# Editing a minibinder against the lipoprotein Pal

On the bacterial peptidoglycan-associated lipoprotein Pal, the surface covered by this 80-residue minibinder consists of a helix and neighbouring loops. The helix presents a tyrosine among charged side chains, while the loops mix charged and hydrophobic groups with backbone available for hydrogen bonding.

Pal sequence: MLATMIHFDYDKAILRGGDAAVLDQKVAILQANPGLRIRISGHCDERGSDEYNLALGNRRATAAKQYLVSHGIDAGRVETVSYGEERPLDPGHNEDAWSKNRRDEFDILAGGDALKQP

Starting binder sequence: QRPLSKSERKEFGEMTADAMEKIEKAELKGPVSDEDIKEIIKEMFRKSKDPRSLLNYALKVFKKRPDLQRLFKEAYEEVQ

Here is the predicted structure of the unmutated complex.
């Protein structure tokens, strides 16, 4: 699924076990749809500071982009952005919420009107 | 801690995150000692024009990580 998120450990931007399978599905979709362009948004839980989390979110988005590019996707088809801690999925102050917030989101920028499944 | 400019906050945030990325990458290759971690943090401080303010910034970032606060403090003291 193109929109399936990936998640990160606290203060980490390294891709975890299982992330390869998620990202491989996105590679297949992108390869089946040459006009598809996407944005990867990096996100953090609330702990830390605004600017540190902006940088951490950027590293999270970049890690996913680098995976896609290393598997044959043209870099120009993938944009990255970081929202740091500013857009929590779950605003709670506990590990259940924080684990959901430490994530990359994948959005369609163009070419998504009639996606071919690989 | 004095108020930081917008550019200082950006720089300090990026430097702190870069140090943590280097630590994370080192940990992937095998166990790392506190001394290995401190050498990465010392490199960060050596590049800073205002290492005292950078330290104070990092301690706020890691207020829930006393293990990291200790290592940042020790690395700062060792490069003075």
């Amino acid at each position: 699924m193109l929109a399936t998120m990936i998640h990160f450990d606290y203060d980490k931007a390294i891709l975890r076990g299982g992330d390869a399978a998620v990202l491989d599905q996105k590679v297949a979709i992108l390869q089946a749809n040459p006009g598809l362009r996407i944005r990867i948004s990096g996100h953090c839980d609330e702990r830390g500071s605004d600017e540190y989390n902006l940088a951490l979110g950027n590293r999270r988005a970049t890690a996913a982009k680098q995976y896609l590019v290393s598997h044959g996707i043209d870099a120009g088809r993938v944009e990255t952005v970081s929202y740091g801690e500013e857009r929590p999925l779950d605003p709670g102050h506990n590990e259940d919420a924080w684990s959901k917030n430490r994530r990359d989101e994948f959005d369609i920028l163009a070419g998504g009107d009639a996606l071919k499944q690989p | 801690q004095r108020p930081l400019s917008k550019s200082e906050r950006k720089e300090f945030g990026e430097m702190t995150a870069d140090a943590m990325e280097k630590i994370e990458k080192a940990e992937l290759k095998g166990p790392v000692s506190d001394e290995d971690i401190k050498e990465i943090i010392k490199e960060m401080f050596r590049k800073s024009k205002d290492p005292r303010s950078l330290l104070n910034y990092a301690l706020k970032v890691f207020k829930k990580r006393p293990d990291l606060q200790r290592l940042f403090k020790e690395a700062y003291e060792e490069v003075q």

Every structure and outcome described here is a model's prediction, not an experimental measurement.

At the start, binder residues Thr16, Ala17, Met20, Val61 and Phe62 gather around Pal's Tyr52, while the binder's Glu24, Glu27, Leu28 and Arg65 meet the Pal loop spanning Tyr10 to Ile14. Each mutant is built from, and compared with, the best binder so far, called the working design. Edits carry forward only when the mutant improves on it.

## T16I, F62V and R65W

The binder's Thr16 and Phe62 lie against Pal's Tyr52, and its Arg65 contacts Pal's Tyr10 and forms a salt bridge with Pal's Asp11. Together, the edits are predicted to destabilize the complex greatly. The mutant has no reliable placement on Pal, and the effects of its edits cannot be separated here.

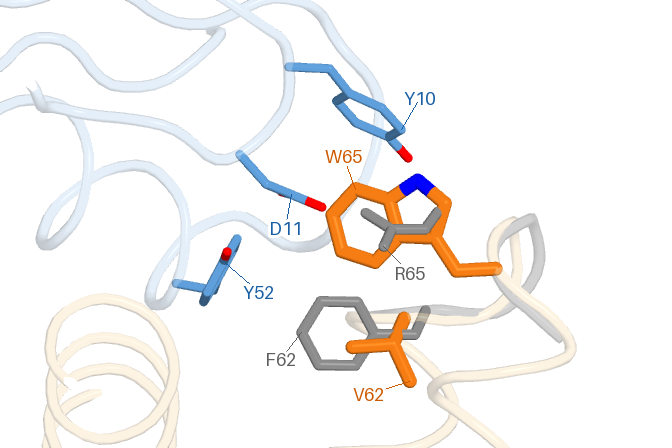
R65W and F62V overlaid on the earlier pose near Pal's Tyr10, Asp11 and Tyr52, with old side chains gray, new ones orange and target residues blue. Throughout, dashed lines are the polar contacts of just the one model drawn; only those that persist from model to model count as bonds in the text.

## R9N

Arg9, in the binder's first helix, only grazes Pal's Glu51. The R9N mutant behaves in the model as a severely compromised binder, with no dependable pose. So faint a contact does not explain so large a loss.

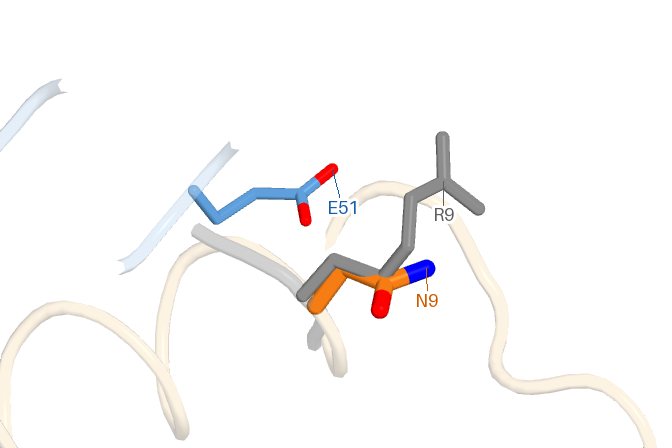
R9N beside Pal's Glu51.

## A17I

Ala17, also in the binder's first helix, rests its methyl group on Pal's Tyr52. By the model's reckoning, A17I is a far weaker binder than the working design. Its placement is uncertain, but a branched isoleucine may simply need more room than this site offers.

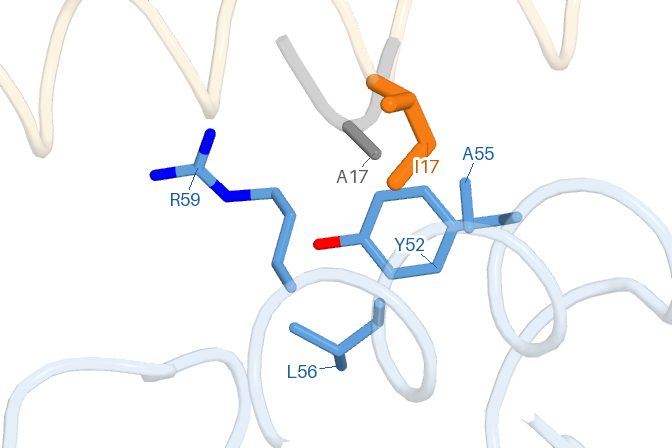
A17I with Pal's Tyr52, Ala55, Leu56 and Arg59.

## R9P, A17T and M20F

Along the binder's first helix, Arg9 brushes Pal's Glu51, while Ala17 and Met20 touch Pal's Tyr52. The computed outcome is a much less stable complex, without a settled pose. Proline could disrupt the helix, and either larger side chain could crowd the interface.

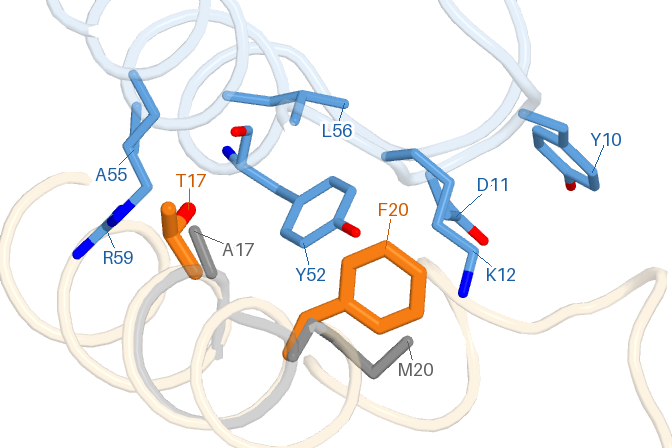
A17T and M20F overlaid on the earlier pose, near Pal's Asp11, Tyr52 and Ala55.

## T16S

This edit removes a methyl group from the binder's Thr16, which touches Pal's Tyr52. The mutant is modelled as a badly compromised binder and cannot be placed with confidence. The lost methyl probably supplies useful nonpolar contact with the ring.

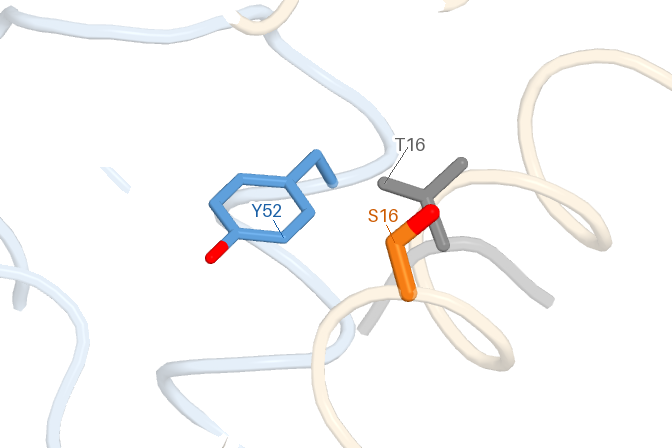
T16S overlaid on the earlier pose beside Pal's Tyr52.

## G13L, E14D and Y57H

The binder's Gly13 skims Pal's Glu51, Tyr52 and Ala55, and its Glu14 just reaches that alanine. Its Tyr57, in the third helix, hydrogen-bonds to Pal's Ser49 and Tyr52 backbone. The model rates this mutant a weaker binder than the working design and gives no trustworthy pose. Crowding by leucine or lost hydrogen bonds might contribute.

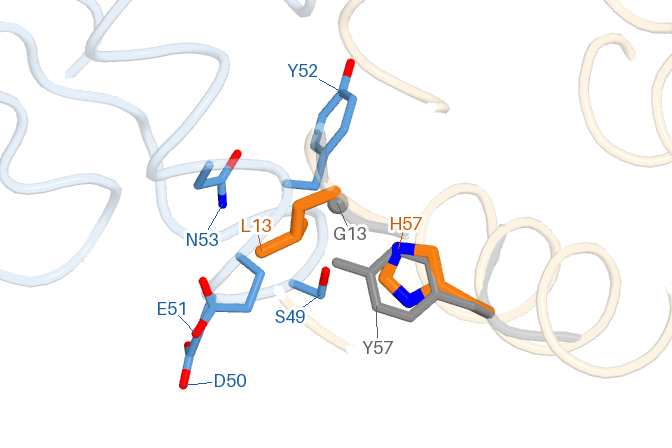
G13L and Y57H overlaid on the earlier pose, along Pal's Ser49 to Asn53.

## F62L, R65P and L68M

In a binder loop, Phe62 touches Pal's Tyr52 and Arg65 engages Pal's Tyr10 and Asp11. Leu68, in the binder's fourth helix, scarcely reaches that aspartate. The edits are expected to destabilize the complex severely, and no clear pose emerges. Proline cannot keep the salt bridge, which is one possible cause among several.

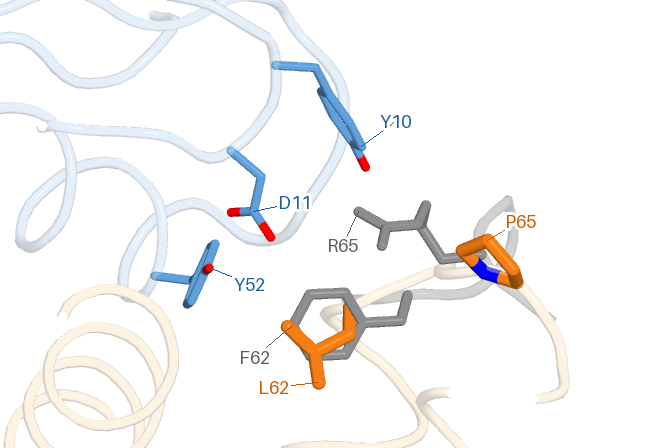
F62L and R65P with Pal's Tyr10, Asp11 and Tyr52.

## T16S, E24P and F62V

The binder's Thr16 and Phe62 contact Pal's Tyr52. Its Glu24 lies against Pal's Lys12 and Ile14 and hydrogen-bonds to the backbone of Pal's Ala13 and Ile14. In the prediction, this mutant behaves as a greatly impaired binder of uncertain placement. T16S is already harmful alone, and proline within the first helix may add to the damage.

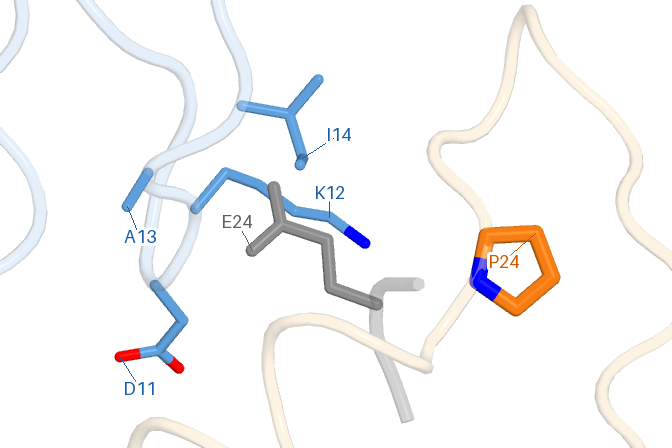
E24P overlaid on the earlier pose, along Pal's Asp11 to Ile14.

## T16I

The binder's Thr16, against Pal's Tyr52, exchanges its hydroxyl for an ethyl group. By the model's reckoning, T16I is a far stronger binder, and it becomes the working design.

Ile16 contacts the same tyrosine. The order of serine, threonine and isoleucine suggests that more nonpolar surface here suits the aromatic ring. The first mutant also contains T16I, so its loss probably arises from F62V, R65W or both. A helpful edit can be hidden by its companions.

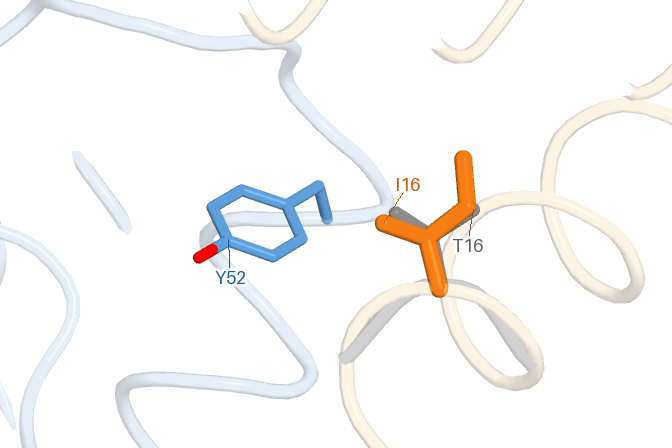
T16I beside Pal's Tyr52.

## R65Y

The binder's Arg65 lies along Pal's Tyr10 and pairs with Pal's Asp11. The predicted outcome of R65Y is a sharply destabilized complex, with no reliable pose. Tyrosine lacks the positive charge, as do the tryptophan and proline tried earlier, which suggests that the salt bridge matters.

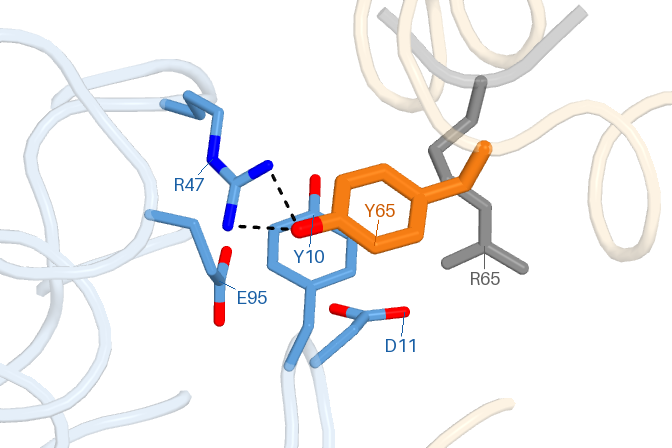
R65Y with Pal's Tyr10, Asp11, Arg47 and Glu95.

## E21F, F62K and K64F

In the working design, Glu21 on the first helix touches Pal's Arg59 and forms a salt bridge with it. In the binder loop, Phe62 meets Pal's Tyr52 and Lys64 meets Pal's Arg47. The mutant behaves in the model as an improved binder, so all three edits carry forward.

The new Phe21 and Phe64 lie against Pal's Arg59 and Arg47 respectively, possibly drawing on the attraction between aromatic rings and cations. The binder's Lys62 pairs with Pal's Asp11 and hydrogen-bonds to Pal's Tyr52. Elsewhere in the binder, Asp18 gains a salt bridge to Pal's Arg59 as Glu24 loses one, and Met20 gains contact with Pal's Tyr52. This comparison cannot credit any single edit.

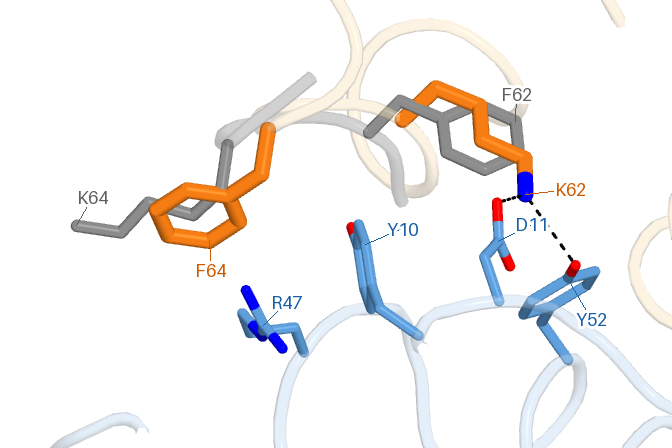
F62K and K64F with Pal's Tyr10, Asp11, Arg47 and Tyr52.

## K62F

This edit restores phenylalanine in place of the binder's Lys62, giving up the salt bridge to Pal's Asp11 and the hydrogen bond to Pal's Tyr52. The model judges K62F a stronger binder, making it the working design.

The binder's Phe62 again rests on Pal's Tyr52, while its Met20 leaves that ring. Its Phe21 gains contact with Pal's Ala13 and Ile14, and its Glu24 with that alanine. Aromatic packing seems worth more here than polar bonds, which carry the cost of shedding water. The preceding mutant therefore probably improves despite F62K.

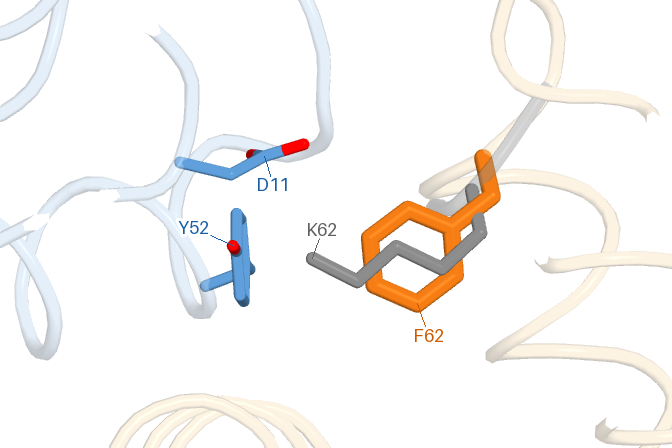
K62F with Pal's Asp11 and Tyr52.

## R9M

The binder's Arg9 now lies against Pal's Glu51 and forms a salt bridge with it. R9M is predicted to leave the complex about as stable, and is not kept. Methionine preserves the contact without the charge, so this salt bridge appears to add little.

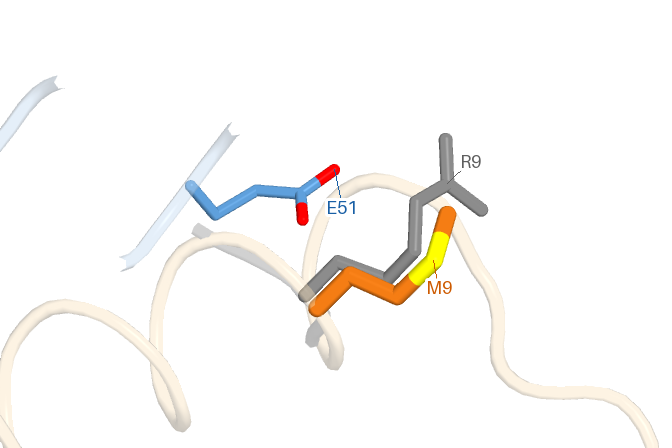
R9M beside Pal's Glu51.

## S7E, V61A and R65Q

In the binder, Ser7 has no consistent contact with Pal, Val61 touches Pal's Tyr52, and Arg65 engages Pal's Tyr10 and Asp11. The mutant is modelled as a compromised binder.

The shorter Ala61 only brushes Pal's Gly48 and Ser49. The binder's Gln65 still touches Pal's Tyr10, but offers Pal's Asp11 a hydrogen bond instead of a salt bridge. Either change could outweigh the contacts gained by the binder's Met20 and Tyr57 with Pal's Tyr52 and Ser49 respectively.

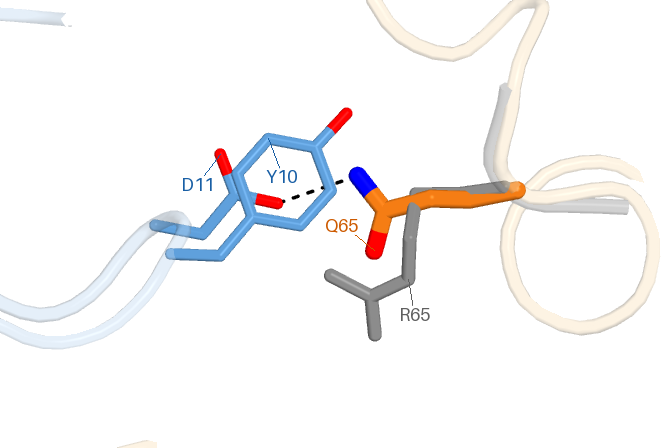
R65Q with Pal's Tyr10 and Asp11.

## G13A, D18E and Y57F

The binder's Gly13 skims Pal's helix, its Asp18 pairs with Pal's Arg59, and its Tyr57 hydrogen-bonds to Pal's Ser49 and Glu51. By the model's reckoning, this mutant binds far more weakly than the working design.

The new alanine touches Pal's Glu51 and Tyr52, but the binder's Glu18 and Phe57 hardly reach their partners, and its Glu24 stops packing against Pal's Ala13. Lost polar bonds or crowding by the added methyl could be responsible. Chemically conservative edits can still disturb precise geometry.

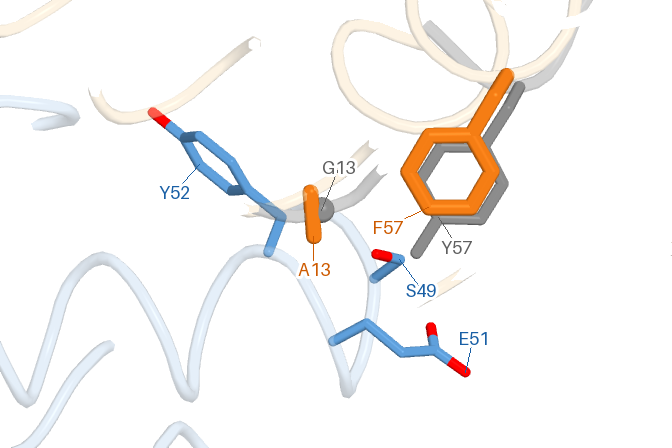
G13A and Y57F with Pal's Ser49, Glu51 and Tyr52.

## F64K

The binder's Phe64, against Pal's Arg47, reverts to lysine. The computed outcome is a less stable complex. Lysine touches the same arginine but brings like charges together, a likely disadvantage. This reversal isolates the benefit of Phe64, which stays.

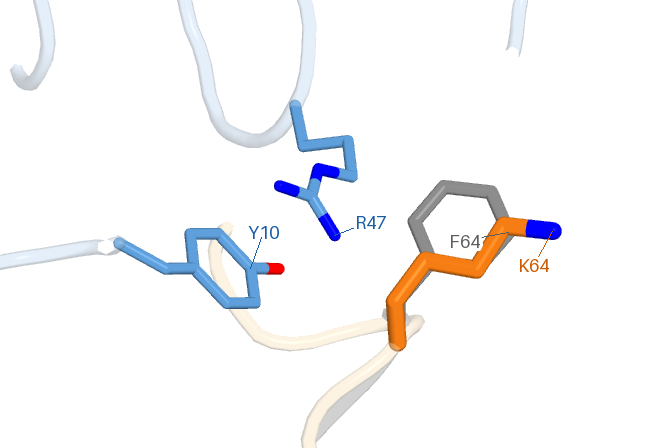
F64K with Pal's Tyr10 and Arg47.

## R9S

A small polar side chain replaces the binder's Arg9, the salt-bridge partner of Pal's Glu51. In the model, R9S behaves as a binder roughly equivalent to the working design, which keeps arginine. Serine still touches the glutamate and, like methionine, suggests that the charge is dispensable. R9N's large loss may reflect the starting design's different context, but remains unexplained.

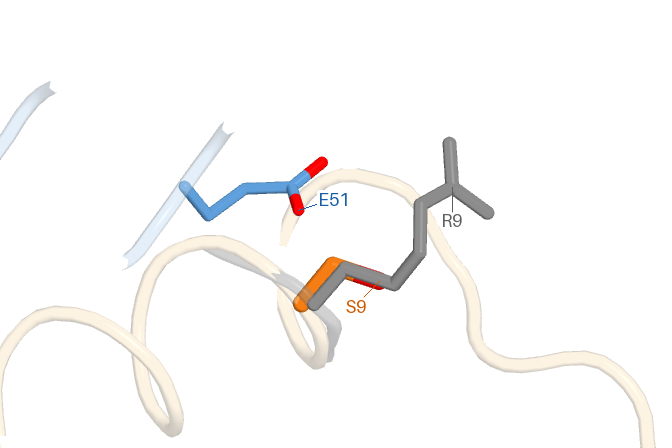
R9S beside Pal's Glu51.

## V61K

Val61, in the binder's third helix, sits against Pal's Tyr52. The model rates V61K a far weaker binder and finds no convincing placement. A long, charged side chain probably fits poorly where compact, nonpolar valine covers the ring.

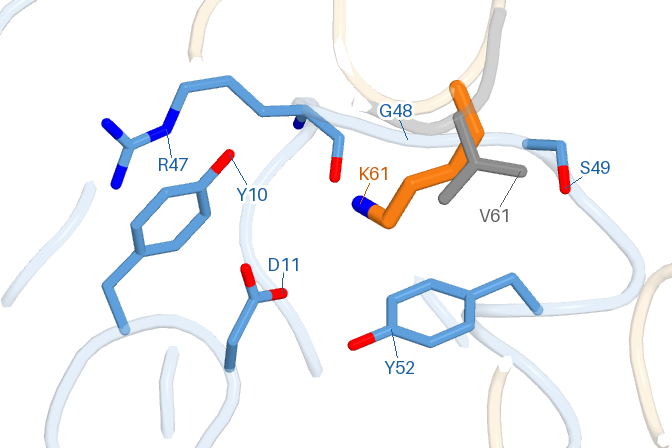
V61K near Pal's Arg47, Gly48, Ser49 and Tyr52.

## M20R

The binder's Met20 now rests against Pal's Asp11. M20R is predicted to destabilize the complex. Arginine keeps that contact and adds a salt bridge, but the binder's Ala17 loses Pal's Ala55, and its Phe21 loses Pal's Ala13 and Ile14. The new charge pair apparently does not repay the packing lost nearby.

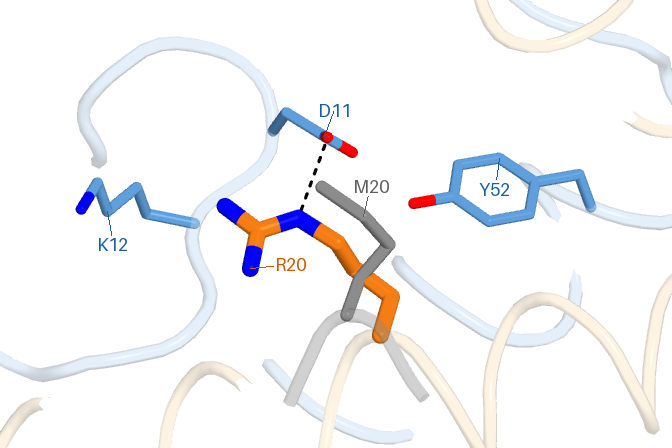
M20R with Pal's Asp11, Lys12 and Tyr52.

## The final design: T16I, E21F and K64F

The best design overall is the one produced by K62F. It differs from the start by T16I, E21F and K64F, is predicted to bind far better, and has a confidently modelled interface.

Final binder sequence: QRPLSKSERKEFGEMIADAMFKIEKAELKGPVSDEDIKEIIKEMFRKSKDPRSLLNYALKVFKFRPDLQRLFKEAYEEVQ

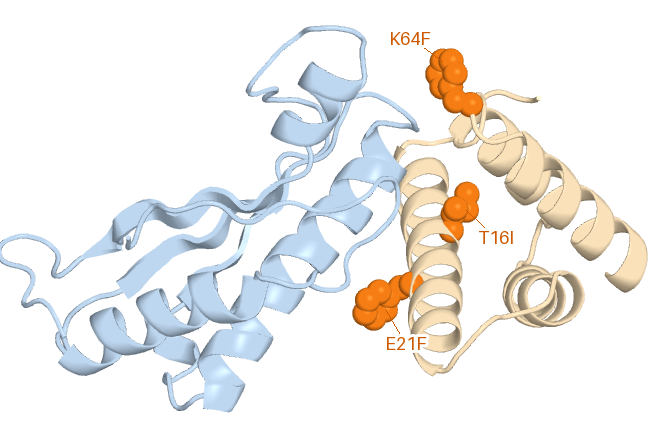
The whole final complex, with Pal pale blue, the binder pale orange and the side chains changed by T16I, E21F and K64F as orange spheres.

## What Pal wants from a binder

The predictions favor nonpolar cover for Pal's Tyr52, supplied by the binder's isoleucine at 16, small alanine at 17, compact valine at 61 and phenylalanine at 62. They also favor phenylalanine over lysine at binder position 64, beside Pal's Arg47. The binder's Phe21 similarly meets Pal's Arg59 and reaches Pal's Ala13 and Ile14, although E21F is never tested alone.

Around this core, the best-ranked design keeps a set of polar contacts. Binder residues Arg65, Asp18 and Glu27 pair with Pal's Asp11, Arg59 and Lys12 respectively. The binder's Tyr57 hydrogen-bonds to Pal's Ser49 and Glu51, and its Glu24 to Pal's loop backbone. Of these, only Arg65 has the support of a single-edit comparison. Binder position 9 is more forgiving in the final design, accepting methionine or serine.

On the binder, the predictions argue against shrinking residue 16, enlarging residue 17, putting positive charge at 20, 61, 62 or 64, or removing it at 65. At both 20 and 62, they prefer hydrophobic packing to an extra salt bridge with Pal's Asp11.